Mutations in an antibody Fv designed against MtmC2

The starting design was an antibody Fv, modelled with its heavy chain (HC) and light chain (LC) loops set against helices and neighbouring loops of monomethylamine corrinoid protein 2 (MtmC2) from Methanosarcina mazei. All structures and effects on binding described here were computed, not measured.

Target: MTNTEIFNKLTNAIVTQDIAGCAKLTQEALDAGISPLDIITKGLSPGMKIIGDKFEAAEIFLPQIMMSGKAMSSAMEILTPELEKTKVEGEEGTGLAITFVAEGDIHDIGHRLVTTMLGANGFDILDLGVDVLNETVIEEAAKRKGQKIILVGSALMTTSMLGQKDLMDRLREENLRDSVKCMFGGAPVSDKWIDEIGADATAENAAEAAKVALNVMK

Starting design: VH: QVQLVQSGAEVKKPGASVKVSCKASGYTFTRYYMNWVRQAPGQGLEWIGIIYPSGGSTWYDQKFKDRVTITVDKSTSTAYMELSSLRSEDTAVYYCARVPYRFGSPYAFDIWGQGTLVTVSS VL: EIVLTQSPATLSLSPGERATLSCRASQSVDSYGNSYMNWFQQKPGQPPKLLIHDASNRATGVPSRFSGSGSGTDFTLTISSLEPEDFAVYFCQQYSNWPYTFGGGTKVEIK

This is the structural model for those sequences.
């Protein structure tokens, strides 16, 4: 089976919510010598993008996207140890990524992918999970004042965006704004919104998020 | 019992300011966004802005951005809307309305204050 | 900003009749498998009361004669059999983008 055929099958396994098949194909791709990063970026991520687009277009609903997320998670359970074996020790300047999904939001599929891609690109990770209070994010940043930190927040709903603004306002009030970089993602998040709240960056997808985060932390 | 109780009617002259209060009871004040909406006599509804009570951050419709300030006092569970440089076209009933923002609750104005009539006349 | 256009402006009907109210958005209010459209009822001298959230879901305590439907840019509120207490103005409201906006309203007159 060619690498292109393997990638297409991985994409299809995500789109069709084939949890066991996705895990099996992931292991087969590893056994064929395909790098963990290529399996993610060329096979799995395109599937999650397709399913995200269908969810946005109301072609599928919450149960289907959750099952695709489970398929992705099953693949990541196999890939994470392999990424650790090939991980370039983060250069001392890479930094800590504190990742989270905004308060009142529990959509974690993009968040898990972003977190994985950041780790694969040399960031140390503090994954706070979903439904995270701004107070929690501020506390973790304050504990580590002086370290190289990027805050990476996800929102899938416009209802979470005021929380992003509040986090930025609170960082300025606590004299932490200059201690951290701040990146926000999600379908409602735009460059105009990033400028309005005074954050540092946004990205269109998880692979771009890792690249943008590396650039911002330089 | 969840309720929002607003301050009483106001009569103001053009150029003055008004500050309307909205006291919340029966729920955790910091767990809901507070919104202000107005309705001129015989007209539709016009959204003014929103506040995140936990941190105090606001967002205002551009039409009001230069004249409105929305604030909260968490210790009294009270929201305030101050509108300055009043004009006759600001004559309206002003409502506060809460909205849940946590997953699992519908994002909708589920509880409204009784309304505060502000009359601007010379 | 997203403009909501309601029609008709006035709907004159008798008790027992079906009422159909339309709301059209200037752009889609759909995202992530949800329609970000709510409906409110307002009686004279009262604040608005939530009827329907997210296009089709009845709020707590709202009678089953009220139903909402639609997606994208076209939304409908239906009252299957008008009761005398249904005399009111009905507003659609979107929360897809800031600023949040309301339709101009449809006045339902019971005759």
């Amino acid at each position: 089976m060619t690498n292109t055929e393997i990638f297409n099958k991985l994409t299809n396994a995500i789109v069709t919510q084939d949890i066991a098949g996705c895990a099996k194909l992931t292991q087969e791709a590893l056994d064929a010598g395909i790098s963990p990063l290529d399996i993610i970026t060329k096979g799995l991520s395109p599937g999650m993008k397709i399913i995200g687009d269908k969810f946005e277009a109301a072609e599928i609903f919450l149960p289907q996207i959750m099952m695709s997320g489970k398929a992705m998670s099953s693949a990541m359970e196999i890939l994470t140890p392999e990424l650790e074996k090939t991980k370039v020790e983060g250069e001392e300047g890479t930094g800590l990524a504190i990742t989270f999904v905004a308060e009142g939001d529990i959509h974690d599929i993009g968040h898990r992918l972003v977190t994985t891609m950041l780790g694969a690109n040399g960031f140390d990770i503090l994954d706070l999970g979903v439904d995270v209070l701004n107070e929690t994010v501020i506390e973790e940043a304050a504990k580590r004042k002086g370290q190289k930190i990027i805050l990476v927040g996800s929102a899938l709903m416009t209802t979470s965006m005021l929380g992003q603004k509040d986090l930025m306002d609170r960082l300025r009030e606590e004299n932490l704004r200059d201690s951290v970089k701040c990146m926000f993602g999600g379908a409602p998040v735009s460059d105009k919104w990033i400028d309005e709240i005074g954050a540092d960056a946004t990205a269109e997808n998880a692979a771009e998020a890792a690249k943008v985060a590396l650039n911002v932390m330089k | 019992q969840v309720q929002l109780v607003q301050s009483g009617a106001e009569v103001k002259k053009p150029g003055a300011s008004v500050k309307v209060s909205c006291k919340a009871s029966g729920y955790t004040f910091t767990r809901y966004y507070m919104n202000w909406v107005r309705q001129a006599p015989g007209q539709g509804l016009e959204w003014i802005g929103i506040i995140y009570p936990s941190g105090g951050s606001t967002w205002y419709d551009q039409k009001f951005k230069d004249r409105v300030t929305i604030t909260v006092d968490k210790s009294t569970s009270t929201a305030y809307m101050e509108l300055s440089s009043l004009r006759s076209e600001d004559t309206a009933v002003y409502y506060c309305a809460r909205v849940p923002y946590r997953f699992g609750s519908p994002y909708a104005f589920d509880i409204w204050g009784q309304g505060t009539l502000v009359t601007v006349s010379s | 900003e997203i403009v909501l256009t309601q029609s008709p402006a006035t709907l004159s009907l008798s008790p027992g009749e079906r009422a159909t109210l339309s709301c059209r958005a200037s752009q889609s209010v759909d995202s992530y498998g949800n329609s970000y459209m709510n409906w409110f009822q307002q009686k004279p001298g009262q604040p608005p009361k939530l009827l329907i959230h997210d296009a089709s879901n009845r709020a707590t305590g709202v009678p089953s004669r009220f139903s909402g439907s639609g997606s994208g840019t076209d939304f409908t509120l239906t009252i299957s059999s008008l009761e005398p207490e249904d005399f009111a103005v009905y507003f659609c409201q979107q929360y897809s983008n800031w600023p949040y906006t309301f339709g101009g309203g449809t006045k339902v007159e019971i005759k």

Numbering runs sequentially along each chain and follows no antibody scheme. Binder residues are marked HC or LC, and unmarked residues belong to the target.

At the centre of the site, HC Tyr33, HC Ile50, HC Tyr52 and LC Trp98 surrounded Leu162, while LC Tyr95 lay against Thr159 and hydrogen-bonded through its backbone to Thr158. CDR-H2 made hydrogen bonds to a polar stretch that included Lys165, Asp166, Asp169 and Glu196. CDR-H3 met the loop bearing Glu103, Gly104 and Ile106, and CDR-L1 reached Phe55 and Ala187. Each design was compared with its parent, the best design up to that point.

HC T58E/V99L had no clear effect on predicted binding, and the starting design remained the parent. HC Glu58 kept the threonine's hydrogen bond to Lys165, presumably because that bond used the binder's backbone. Neither valine nor leucine at HC 99 held a steady contact with the target.

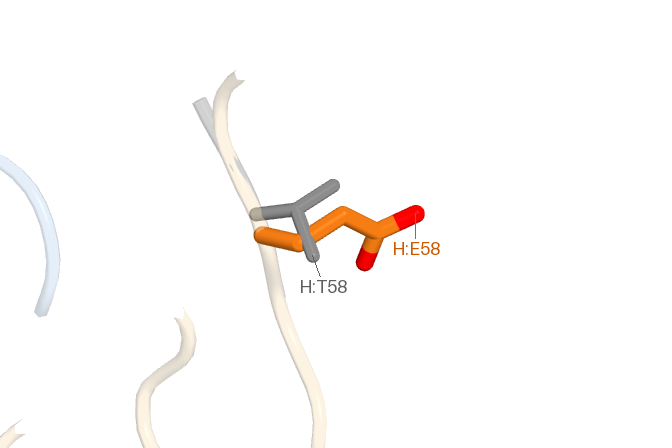
HC T58E is shown with no target residue near enough to draw, in the close-up colours of gray for the old side chain, orange for the new and blue for any target residues. Only one of the repeated predictions is pictured each time, with dashes for its possible hydrogen bonds; the text goes by what most predictions agree on, which may be fewer bonds.

Against the parent, HC T58F with LC Y95H lost heavily on predicted affinity and was dropped. The complex could not be modelled reliably, so its contacts were unknown. A smaller, more polar histidine may have covered Thr159 less well than LC Tyr95, or phenylalanine may have fitted poorly beside Lys165.

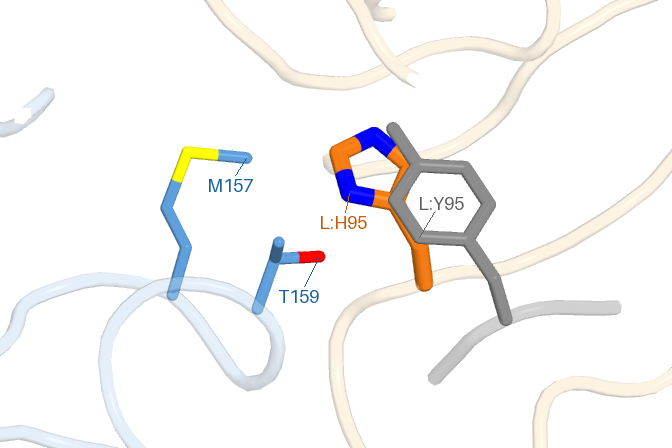
LC Y95H is shown with target Met157 and Thr159.

Carrying HC V99L/G104D, the binder was predicted to bind better than the parent and replaced it. Neither CDR-H3 position engaged the target steadily before or after. Elsewhere, LC Tyr32 and LC Gly33 let go of Phe55, and LC Tyr95 no longer rested on Thr159. These losses did not explain the gain, which might have come from a change in loop shape.

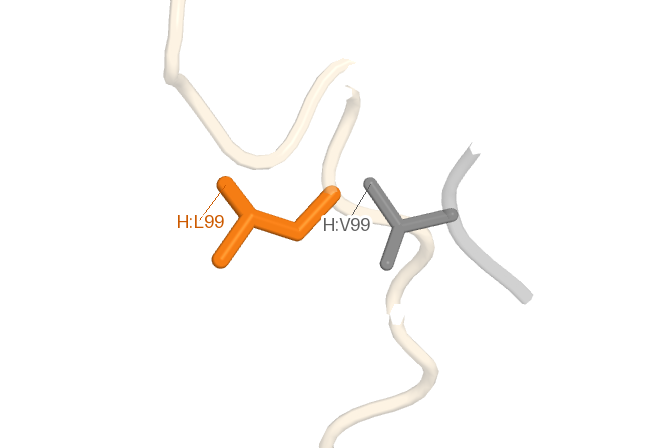
HC V99L is shown with no target residue in drawing range.

HC D104G with LC W98Y was expected to leave binding about unchanged, and was not kept. The tryptophan had spanned Leu162 and Trp193, whereas the smaller tyrosine held only Trp193. New packing of HC Trp59 with Trp193, HC Phe103 with His107 and HC Tyr107 with Met157 may have made up the difference.

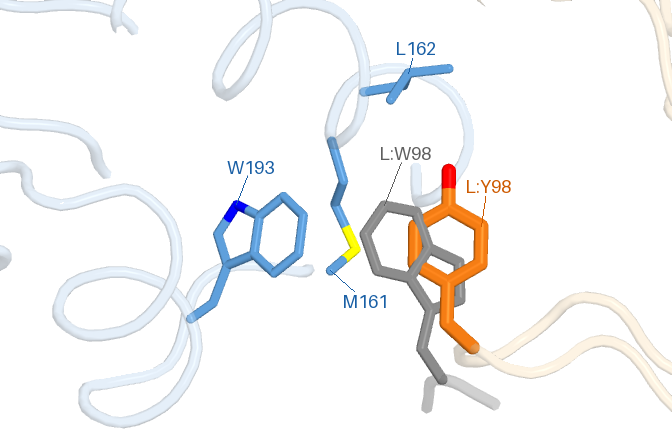
LC W98Y is shown with target Met161, Leu162 and Trp193.

According to the prediction, LC N34R made the binder no better or worse at holding the target, so the parent stood. The CDR-L1 asparagine had no steady partner, and the longer arginine only grazed Met157. HC Trp59 settled against Trp193 and Glu196, and LC Tyr32 gained a hydrogen bond to the Ala187 backbone, without evident benefit.

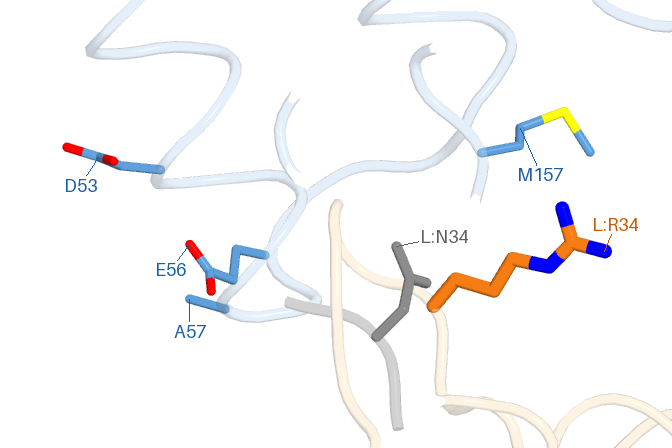
LC N34R is shown with target Asp53, Glu56, Ala57 and Met157.

HC S105Y with LC S31N weakened predicted binding and was discarded. HC 105, in CDR-H3, made no lasting contact as either residue, while LC 31 exchanged a faint touch on Ala187 for one on Glu56. Packing was added elsewhere, including between LC Tyr32 and Phe55, so the contacts left the decline unexplained.

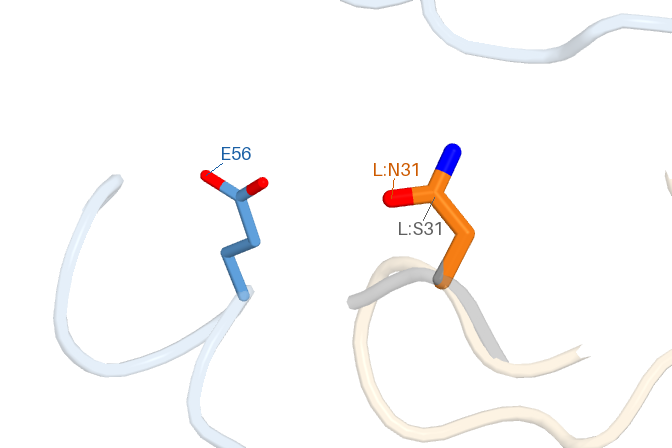
LC S31N is shown near target Glu56, with the old binder laid onto the new pose.

Against the parent, HC D104G with LC N97H/W98Y roughly tied on predicted affinity and was set aside. LC Tyr98 again kept Trp193 and gave up Leu162, while HC Trp59 and HC Phe103 gained packing. Neither asparagine nor histidine at LC 97 engaged the target, consistent with the earlier tie without that mutation.

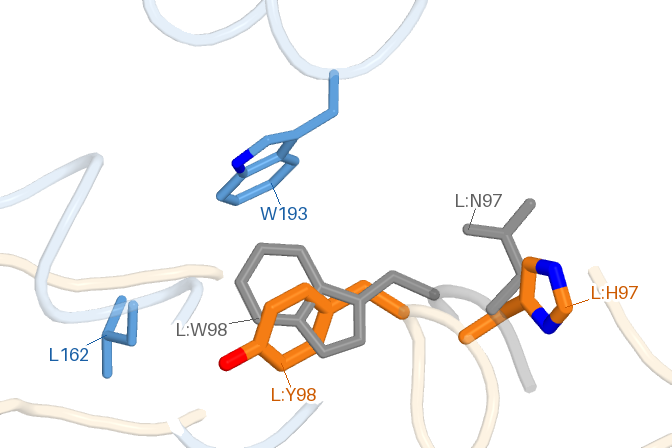
LC N97H/W98Y is shown with target Leu162 and Trp193.

Carrying HC W59Y and LC S31N/N34R/W98Y, the design was computed to bind better and became the parent. In CDR-H2, HC Tyr59 preserved the tryptophan's hydrogen bond to Glu196 and also lay against Lys165, Trp193 and Glu196. A ring tipped with a hydroxyl plausibly suited this mix of aromatic and charged neighbours. LC Asn31 pressed against Ala187 and hydrogen-bonded to its backbone, where the shorter serine had only brushed it. LC Arg34 found no steady partner, and LC Tyr98 retained Trp193 but not Leu162. As the only previously untried mutation, HC W59Y was a plausible contributor, but no design isolated it.

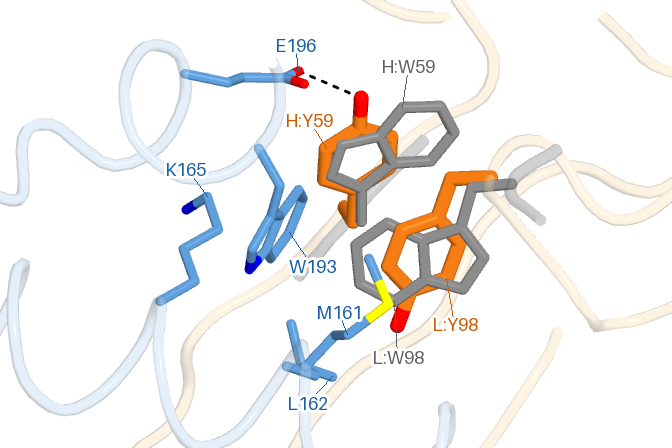
HC W59Y and LC W98Y are shown with target Met161, Leu162, Lys165, Trp193 and Glu196.

LC Q93H left expected binding much the same and was not adopted. This CDR-L3 position had no steady target contact in either form. HC Tyr101 gained a backbone hydrogen bond to Thr159 and HC Phe103 reached Leu62 and His107, while HC Arg102 lost its packing with Gly104.

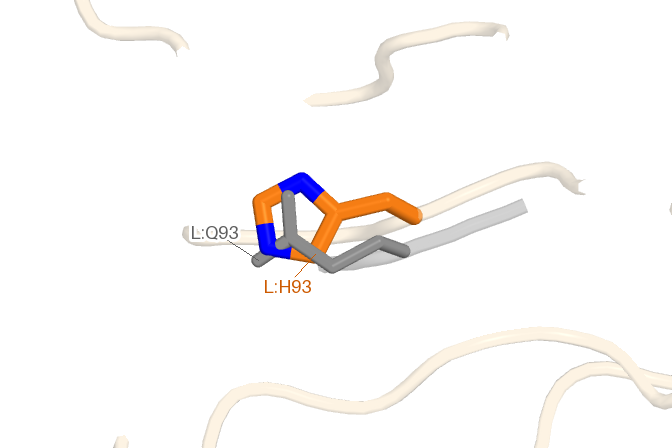
LC Q93H is shown with no target residue close enough to appear.

According to the prediction, HC I50W with LC Y98V made the binder far worse at holding the target, and the parent was retained. No dependable bound arrangement emerged. In the parent, HC Ile50 had touched Leu162 and LC Tyr98 had touched Trp193. Tryptophan may have crowded the first contact, valine may have been too short for the second, or both.

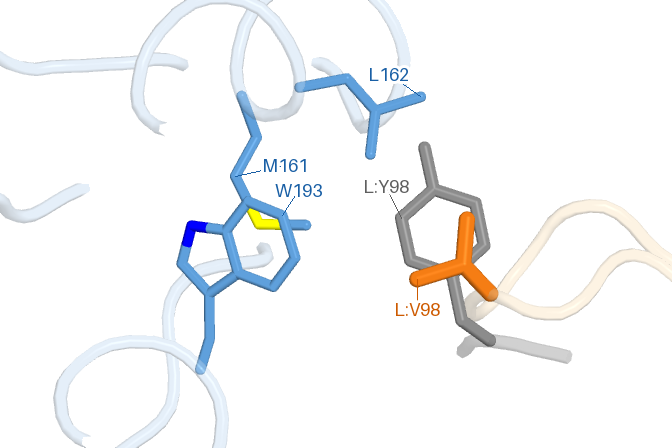
LC Y98V is shown with target Met161, Leu162 and Trp193.

HC Y60L with LC S35T improved predicted binding, and both mutations were carried forward. Neither the framework position HC 60 nor the CDR-L1 position LC 35 contacted the target steadily before or after. LC Tyr98 gained packing against Met161, which suggested an indirect adjustment of the loops, though it could not be assigned to either mutation.

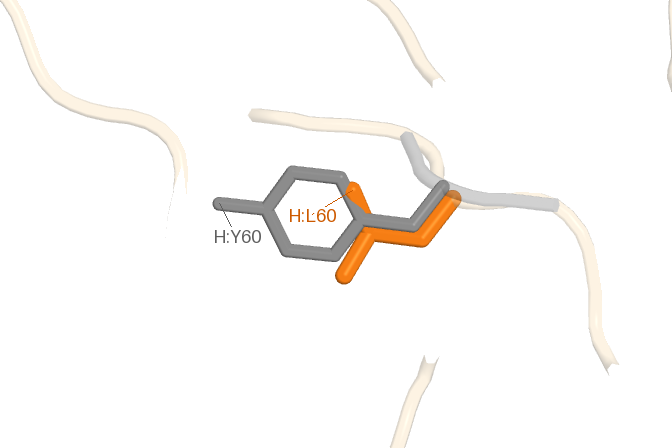
HC Y60L is shown with no target residue near enough to draw.

Against this parent, LC Q93H/Y100F lost on predicted affinity and was rejected. Both CDR-L3 positions remained without steady target contacts, yet LC Asn31 lost its hold on Ala187 and LC Tyr98 lost Met161. New contacts with Thr159 and Pro188 apparently did not compensate. Since LC Q93H alone had been neutral in the previous parent, suspicion fell tentatively on removing the hydroxyl of LC Tyr100.

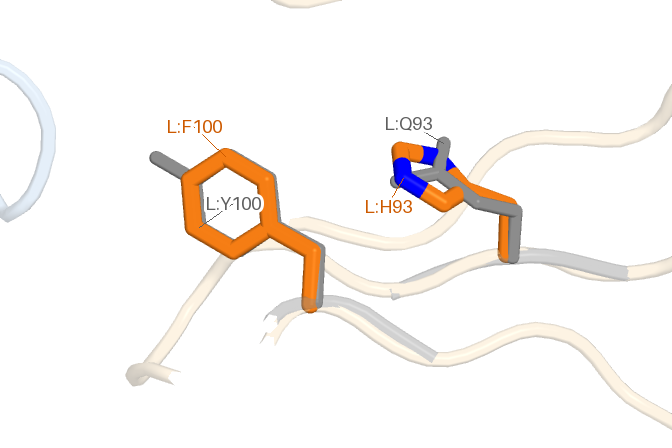
LC Q93H/Y100F is shown with the old binder laid onto the new pose and no target residue in range.

Carrying LC N31S/Q93L, the binder was predicted to bind like the parent, which stayed in place. LC Asn31 had packed against Thr158 and Ala187 and hydrogen-bonded to the latter's backbone, whereas serine merely skimmed these residues and Pro188. LC 93 still had no steady contact. The tie suggested that the asparagine's hydrogen bond was dispensable.

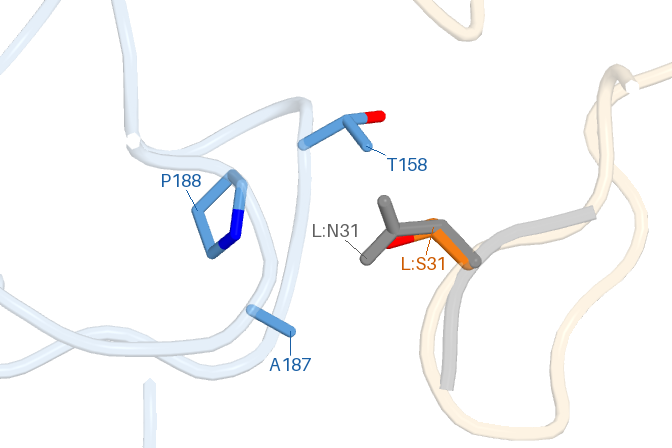
LC N31S is shown with target Thr158, Ala187 and Pro188, with the old binder laid onto the new pose.

LC Q93L alone was expected to leave binding essentially unchanged, and was not kept. Leucine engaged the target no more than glutamine had, which made it unlikely that this mutation had masked a cost of LC N31S.

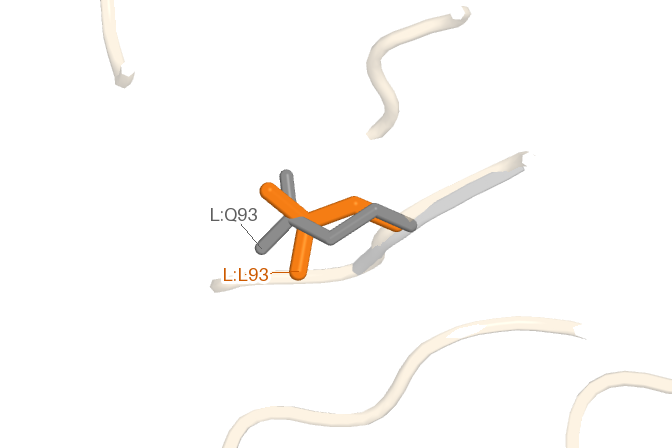
LC Q93L is shown with the old binder laid onto the new pose and no target residue close enough to draw.

The best design overall combined HC W59Y/Y60L/V99L/G104D with LC S31N/N34R/S35T/W98Y. It was predicted to bind far better than the starting design, and its interface was modelled with confidence.

Final design: VH: QVQLVQSGAEVKKPGASVKVSCKASGYTFTRYYMNWVRQAPGQGLEWIGIIYPSGGSTYLDQKFKDRVTITVDKSTSTAYMELSSLRSEDTAVYYCARLPYRFDSPYAFDIWGQGTLVTVSS VL: EIVLTQSPATLSLSPGERATLSCRASQSVDNYGRTYMNWFQQKPGQPPKLLIHDASNRATGVPSRFSGSGSGTDFTLTISSLEPEDFAVYFCQQYSNYPYTFGGGTKVEIK

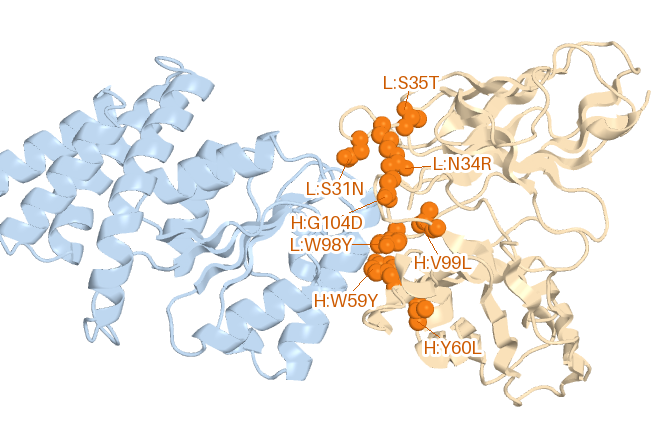
The final complex is shown with the target in pale blue, the binder in pale orange and the side chains that differ from the start as orange spheres.

The predictions favoured aromatic and aliphatic cover over the helix from Thr158 to Leu162. In the best design this came from HC Tyr33, HC Ile50, HC Tyr52, HC Leu99, HC Tyr101, LC Tyr36 and LC Tyr95, with several tyrosines adding hydrogen bonds. Beside Trp193, they favoured aromatic rings at HC 59 and LC 98, the former able to hydrogen-bond to Glu196. Acidic target residues were met by polar partners: HC Ser57 for Asp166 and Asp169, HC Tyr52 and HC Tyr101 for Glu103, and HC Arg102 in a salt bridge with Asp131. HC Phe103 covered Ile106 and Met157, and LC Tyr32 covered Leu156 and Ala187.

LC 31 accepted serine or asparagine in the best design, and LC 34 and LC 93 tolerated the single mutations tried. Positions without direct contacts still deserved attention, since mutations there accompanied both predicted gains and losses. The combinations to avoid were chiefly HC I50W with LC Y98V and HC T58F with LC Y95H, each of which enlarged a CDR-H2 side chain while shrinking a contacting CDR-L3 tyrosine. Less severely, the predictions also went against HC S105Y with LC S31N, and against LC Q93H/Y100F.